The starting design is a nanobody set against a helical face of a hemerythrin-like domain-containing protein.

Target sequence: MVSGPGLKQVDSHAAIHEAALSEARELNDILTQLLKDEQKEKALEIAYITVEHWETRTLRHAEAEENGLYKDLVEESPELENDVIALTRDHNTMRYFVKKIKETLENEGINDEVLQQFHALVHVDMFHNLEEERILPHH

Starting nanobody: QVQLQESGGGLVQAGGSLRLSCAASGSSIIFKIMGWYRQAPGKQREFVAISFGEAAAYAGSVKGRFTISRDNAKNTVYLQMNSLEPEDTAVYYCNVLDRGRDYWGQGTQVTVSA

The two are predicted to dock like this:
Amino acid sequence: MVSGPGLKQVDSHAAIHEAALSEARELNDILTQLLKDEQKEKALEIAYITVEHWETRTLRHAEAEENGLYKDLVEESPELENDVIALTRDHNTMRYFVKKIKETLENEGINDEVLQQFHALVHVDMFHNLEEERILPHH
Amino acid sequence: QVQLQESGGGLVQAGGSLRLSCAASGSSIIFKIMGWYRQAPGKQREFVAISFGEAAAYAGSVKGRFTISRDNAKNTVYLQMNSLEPEDTAVYYCNVLDRGRDYWGQGTQVTVSA
Repeated sequence: MVSGPGLKQVDSHAAIHEAALSEARELNDILTQLLKDEQKEKALEIAYITVEHWETRTLRHAEAEENGLYKDLVEESPELENDVIALTRDHNTMRYFVKKIKETLENEGINDEVLQQFHALVHVDMFHNLEEERILPHH
Repeated sequence: QVQLQESGGGLVQAGGSLRLSCAASGSSIIFKIMGWYRQAPGKQREFVAISFGEAAAYAGSVKGRFTISRDNAKNTVYLQMNSLEPEDTAVYYCNVLDRGRDYWGQGTQVTVSA
């Protein structure tokens, strides 16, 4: 658990990302088990909460980073502009996956394609977080 | 094993509000999917709302009127029900999904009069 003055530092930032990713993996594990057990009605419910988790936990944080942290970083270190563009591209990739998942859920329901796309989100976010840690000042 | 205890049900006029509580014991609700379901007489139990962390999802019939929330420190989940309609009359059940299994509370009666 991270608490106290360190919550505004790079290490606290990374811990927030890691917690969100761990939660997403847990949801993917639950979905995998429900689909294996043929509990499709429950799996669909969990799929919608998983989408909401990505939208509220990760993608709203991503928007805040784009409008704050990333602008500050480029202002202080202009040589990082291309790195920040790449980090923003990761966020857009995740937005595209969430949009595709929502379309599939609406039109076809929960299926293997949706589960594969949820796993893809985890992998994109893992790569993104590693690159972000490399770029951000470390304490 | 988790145990769930609902409270807050009662009789209310159409258009009114109620807040249901579900206290969990025996296990933490952190990282668990918590939900509310309801069963009207002669009908199957139906989904109302679920929560995981800060995320929530709702049945279409209650979206915009009902809000699920949680207080992890109190090990409690809530359902705020606004703009109640007679069709919301049912026994409301708290639910947790833990390692692929559903656990249920005893239920609390909500009756909405015209």

All structures and outcomes here are predicted by computation, and none is measured. Residues are numbered sequentially along each chain, not by an antibody scheme.

The binder's CDR2 residues I50, F52, A55 and A57 gather around target I49, while I33 in CDR1 meets target I30 and I46. Framework residues Y37 and F47 contact target E45. Target K42 forms hydrogen bonds with binder Y37 and N95 and a salt bridge with D102 in CDR3. Each trial is compared with the parent sequence, the best design up to that point.

## Trial 1: position 97

The mutation is L to W at position 97 in CDR3, where leucine lies against target K42 and I46. The variant scores below the parent sequence and is dropped. The model cannot place it reliably, perhaps because the bulky indole does not fit beside K42.

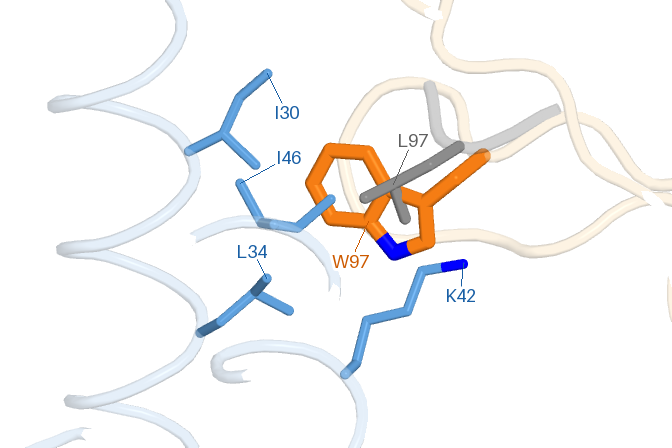
L to W at binder position 97 near target I30, L34, K42 and I46, with the old side chain gray, the new one orange and target residues blue. These views use one predicted model apiece and draw its polar contacts as dashes; the discussion ignores those that don't recur across predictions.

## Trial 2: positions 54 and 97

E to R at position 54 in CDR2 is paired with L to M at position 97. The glutamate grazes target R57, and the leucine contacts target K42 and I46. The pair underperforms in silico and is not kept. Its placement is uncertain. Repulsion between arginines or loss of leucine's branched shape could be responsible.

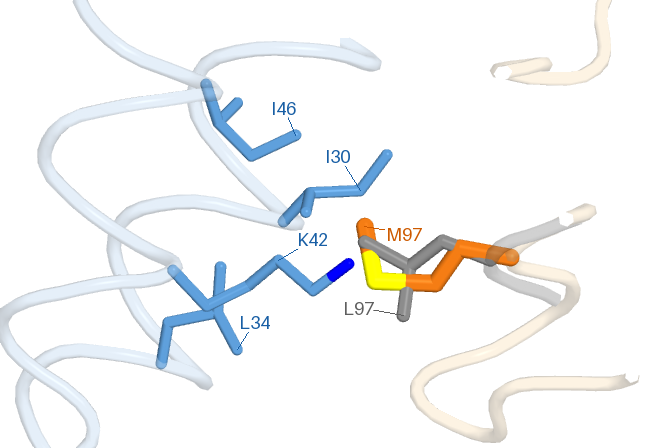
L to M at binder position 97, with target I30, L34, K42 and I46.

## Trial 3: position 55

A to D at position 55 changes a CDR2 residue nestled against target I49, E52 and H53. By the model, this variant is less likely to bind, so alanine stays. No dependable binding geometry emerges. A carboxylate would probably be poorly accommodated between nonpolar I49 and acidic E52.

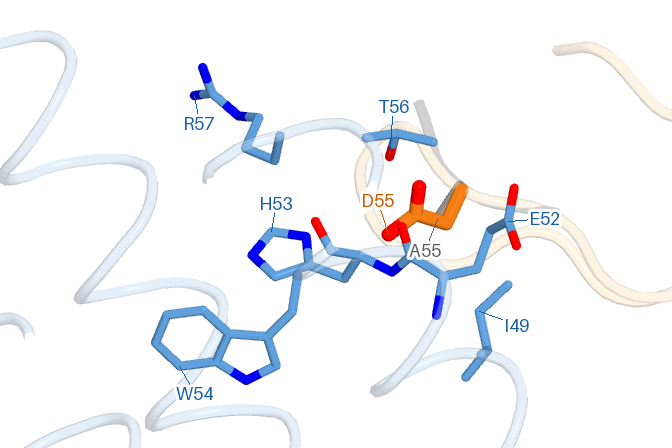
A to D at binder position 55, overlaid on the earlier design's pose, with target I49, E52, H53, W54, T56 and R57.

## Trial 4: positions 51 and 57

This trial combines S to T at position 51 with A to V at position 57, both in CDR2. The serine only brushes target I49, while the alanine rests on target Y48 and I49. The modelled interface improves, and both mutations enter the parent sequence. Each new residue keeps the same partners. Valine may cover the nonpolar patch more fully, but its contribution cannot be separated from threonine's.

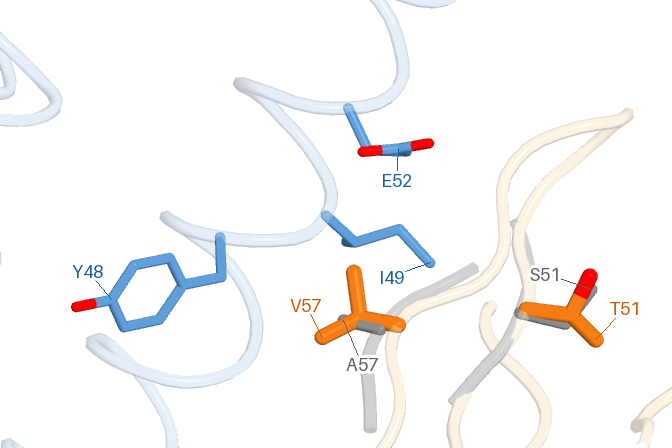
S to T at binder position 51 and A to V at 57, with target Y48, I49 and E52.

## Trial 5: position 53

G to V at position 53 adds a side chain to a CDR2 site that has no consistent target contact. The variant is expected to be a much stronger binder and becomes the parent sequence. V53 now leans on target E23. It likely fills empty space along the glutamate's carbon stem, and may also stiffen the loop.

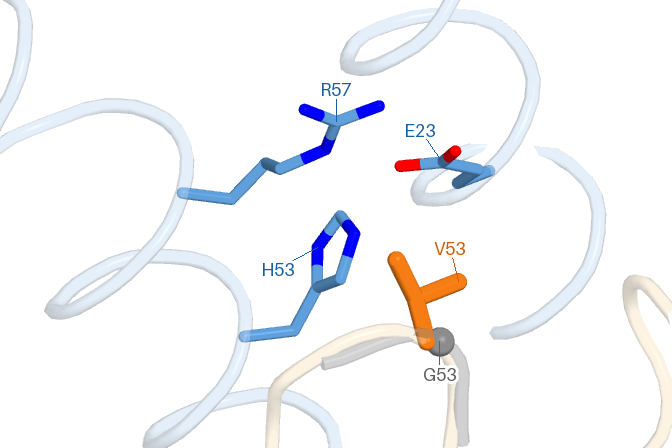
G to V at binder position 53, with target E23, H53 and R57.

## Trial 6: position 50

I to V at position 50 removes one carbon from a side chain that touches target E45 and I49. The modelled interface deteriorates sharply, and the mutation is discarded. V50 still meets I49 but no longer reaches E45, suggesting that length matters at this central site.

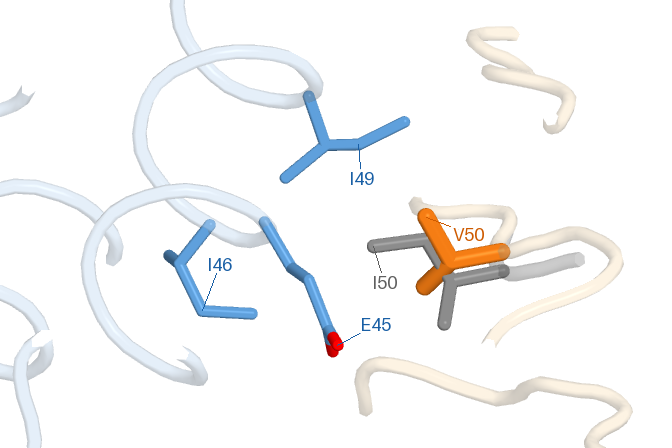
I to V at binder position 50, with target E45, I46 and I49.

## Trial 7: positions 33 and 54

I to L at position 33 accompanies E to M at position 54. In the parent sequence, I33 contacts target L27 and I46, and E54 skims target T56 and R57. The variant scores far below its parent, which is retained. Yet L33 adds target I30 and I49 to its partners, and M54 lies against R57, so contacts alone do not explain the drop. Altered branching at 33 or the lost negative charge near R57 may contribute.

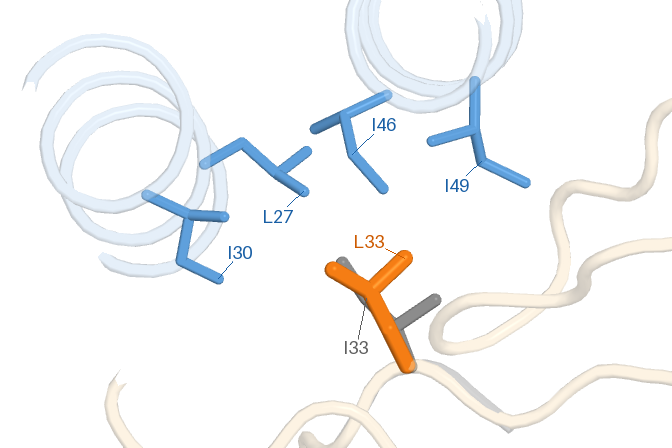
I to L at binder position 33, with target L27, I30, I46 and I49.

## Trial 8: position 31

F to Y at position 31 adds a hydroxyl to a CDR1 ring in marginal contact with target E23. Predicted binding is essentially unchanged, and the parent sequence stands. Y31 sits more fully against E23, but this contact apparently adds little.

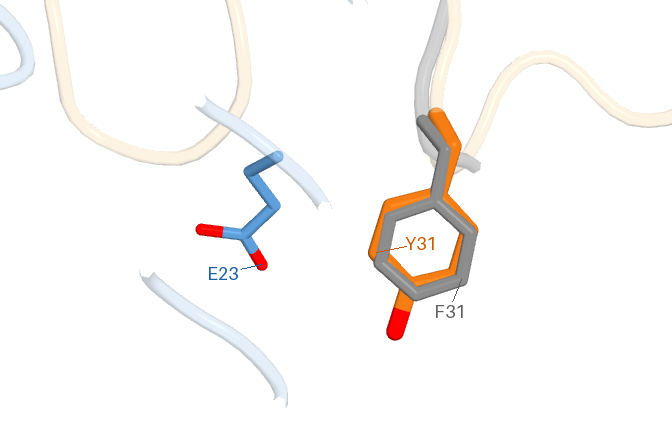
F to Y at binder position 31, with target E23.

## Trial 9: position 55

A to L at position 55 enlarges the residue facing target I49, E52 and H53. The model rates this variant far less likely to bind, and it is set aside. It has no reliable placement on the target. Leucine is uncharged, so crowding against the helix is the likelier cause.

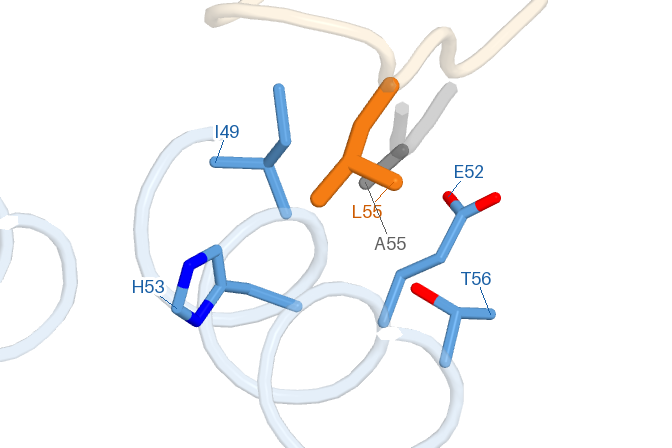
A to L at binder position 55, with target I49, E52, H53 and T56.

## Trial 10: position 51

The mutation is T to R at position 51, where threonine lightly touches target I49. The variant underperforms its parent in silico, so threonine remains. R51 makes the same faint contact, which leaves the result unexplained. A long, charged side chain may disturb CDR2 itself.

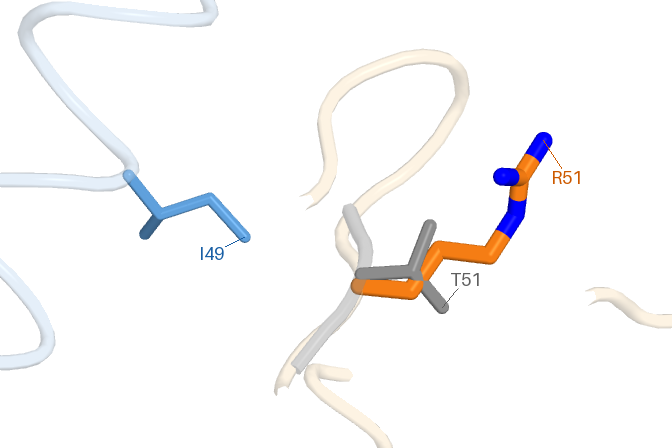
T to R at binder position 51, with target I49.

## Trial 11: positions 50 and 55

I to L at position 50 comes with A to T at position 55. The isoleucine contacts target E45 and I49, and the alanine target I49, E52 and H53. The pair scores about level with the parent sequence and is not adopted. L50 keeps E45 but loses I49, while T55 retains alanine's partners. Binder F52 gains target E26 as binder V57 loses target Y48, so the shifts may offset each other.

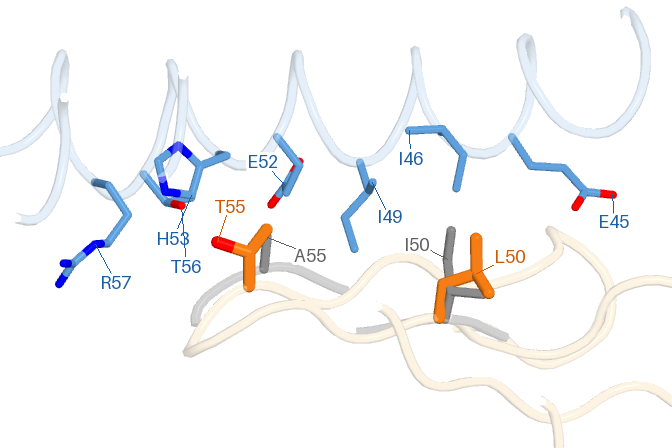
I to L at binder position 50 and A to T at 55, with target E45, I46, I49, E52, H53, T56 and R57.

## Trial 12: position 102

D to L at position 102 replaces the CDR3 aspartate that forms a salt bridge with target K42. A weaker binder is expected, and aspartate is kept. L102 touches the lysine but cannot pair with its charge. A new salt bridge between binder E54 and target R60 apparently fails to compensate.

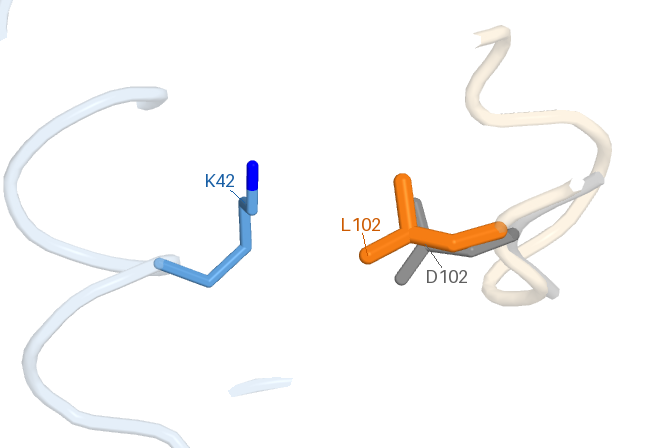
D to L at binder position 102, with target K42.

## Trial 13: position 57

V to D at position 57 alters the residue resting on target Y48 and I49. The modelled interface deteriorates, leaving the parent sequence unchanged. D57 gives up those contacts and sits close to target E52, while binder I50 loses target E45. Charge repulsion and reduced nonpolar contact probably both contribute.

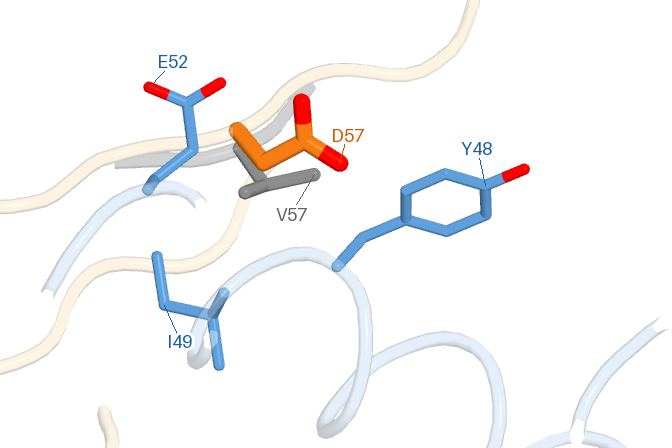
V to D at binder position 57, with target Y48, I49 and E52.

## Trial 14: positions 50 and 100

I to M at position 50 is combined with G to T at position 100 in CDR3. The isoleucine meets target E45 and I49, whereas the glycine has no lasting contact. The variant outperforms the parent sequence in silico and replaces it. Flexible M50 keeps both partners and also reaches target I46, and T100 settles against target Q33 and L34. Either addition, or both, could account for the gain.

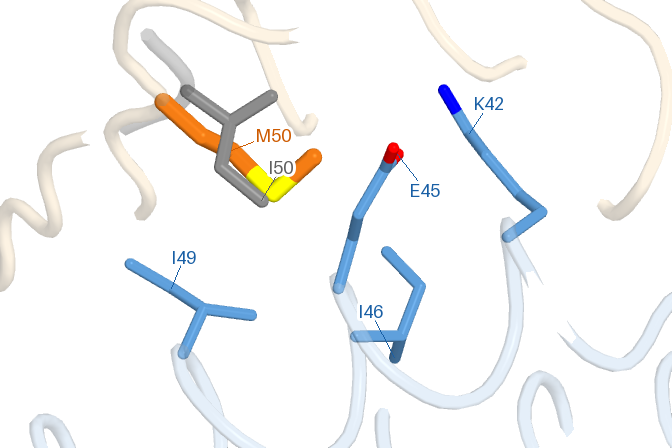
I to M at binder position 50, with target K42, E45, I46 and I49.

## Trial 15: position 31

F to G at position 31 removes a ring that only grazes target E23 and E26. The variant is more likely to bind, by the model, and is carried forward. G31 retains just a faint contact with E26, so no new interaction explains the gain. Glycine may let CDR1 settle more comfortably.

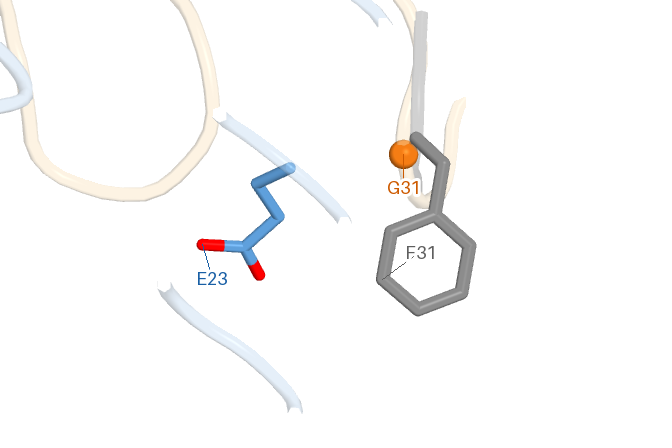
F to G at binder position 31, with target E23.

## Trial 16: positions 50 and 56

M to Y at position 50 is paired with A to V at position 56 in CDR2. The methionine spans target E45, I46 and I49, and the alanine brushes target I49 and E52. The variant is expected to be a much weaker binder, and neither mutation is kept. Y50 hydrogen-bonds to target K42 and E45 but loses I46 and I49, while V56 only skims E52. Binder N95 loses its hydrogen bond to K42, and binder Y37 its close packing with E45. The tyrosine may intrude on the existing polar network, although its effect is not isolated.

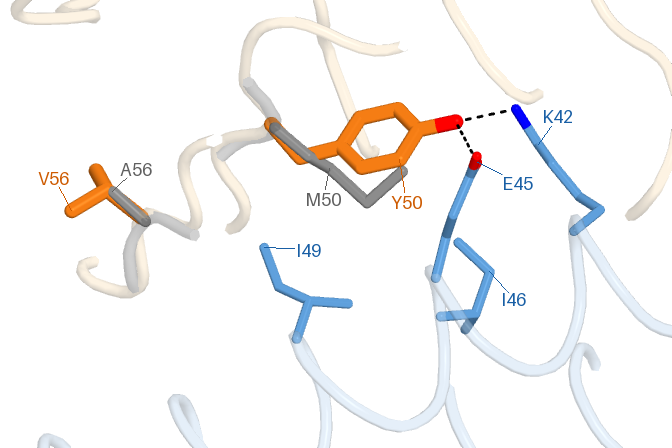
M to Y at binder position 50 and A to V at 56, with target K42, E45, I46 and I49.

## What the predictions favor

The best design comes from trial 15 and carries G31, M50, T51, V53, V57 and T100. It scores far above the starting nanobody, and its interface is predicted with confidence.

Final nanobody: QVQLQESGGGLVQAGGSLRLSCAASGSSIIGKIMGWYRQAPGKQREFVAMTFVEAAVYAGSVKGRFTISRDNAKNTVYLQMNSLEPEDTAVYYCNVLDRTRDYWGQGTQVTVSA

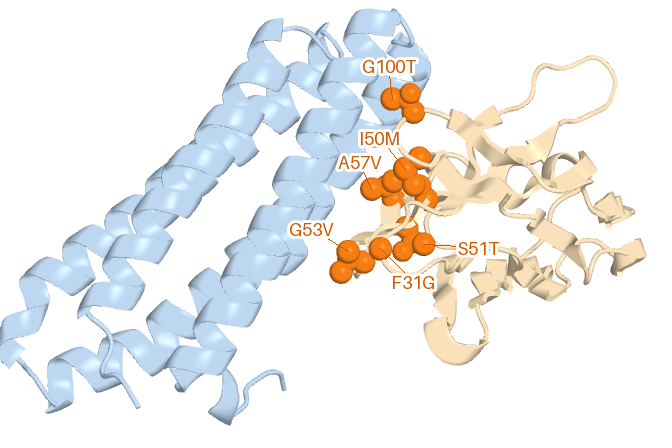
The final complex, with the target pale blue, the binder pale orange and side chains that differ from the start as orange spheres.

The predictions favor close nonpolar coverage of target L27, I46, Y48 and I49, supplied by binder I33, M50, F52, V57 and L97. Position 50 suits an aliphatic or methionine side chain long enough to reach target E45, and position 55 needs a small, uncharged one. Compact side chains extend the edges, with V53 against target E23 and R57, and T100 against target Q33 and L34. Position 31 does better without its ring.

Polar contacts complete the site. Target K42 is held by binder Y37, N95 and D102, target E45 by Y37 and F47, and target R57 by a salt bridge from E54. The predictions argue against acidic residues at 55 or 57 near target E52, leucine at 55, tryptophan at 97, arginine at 51, a shorter side chain at 50 and loss of the charge at 102.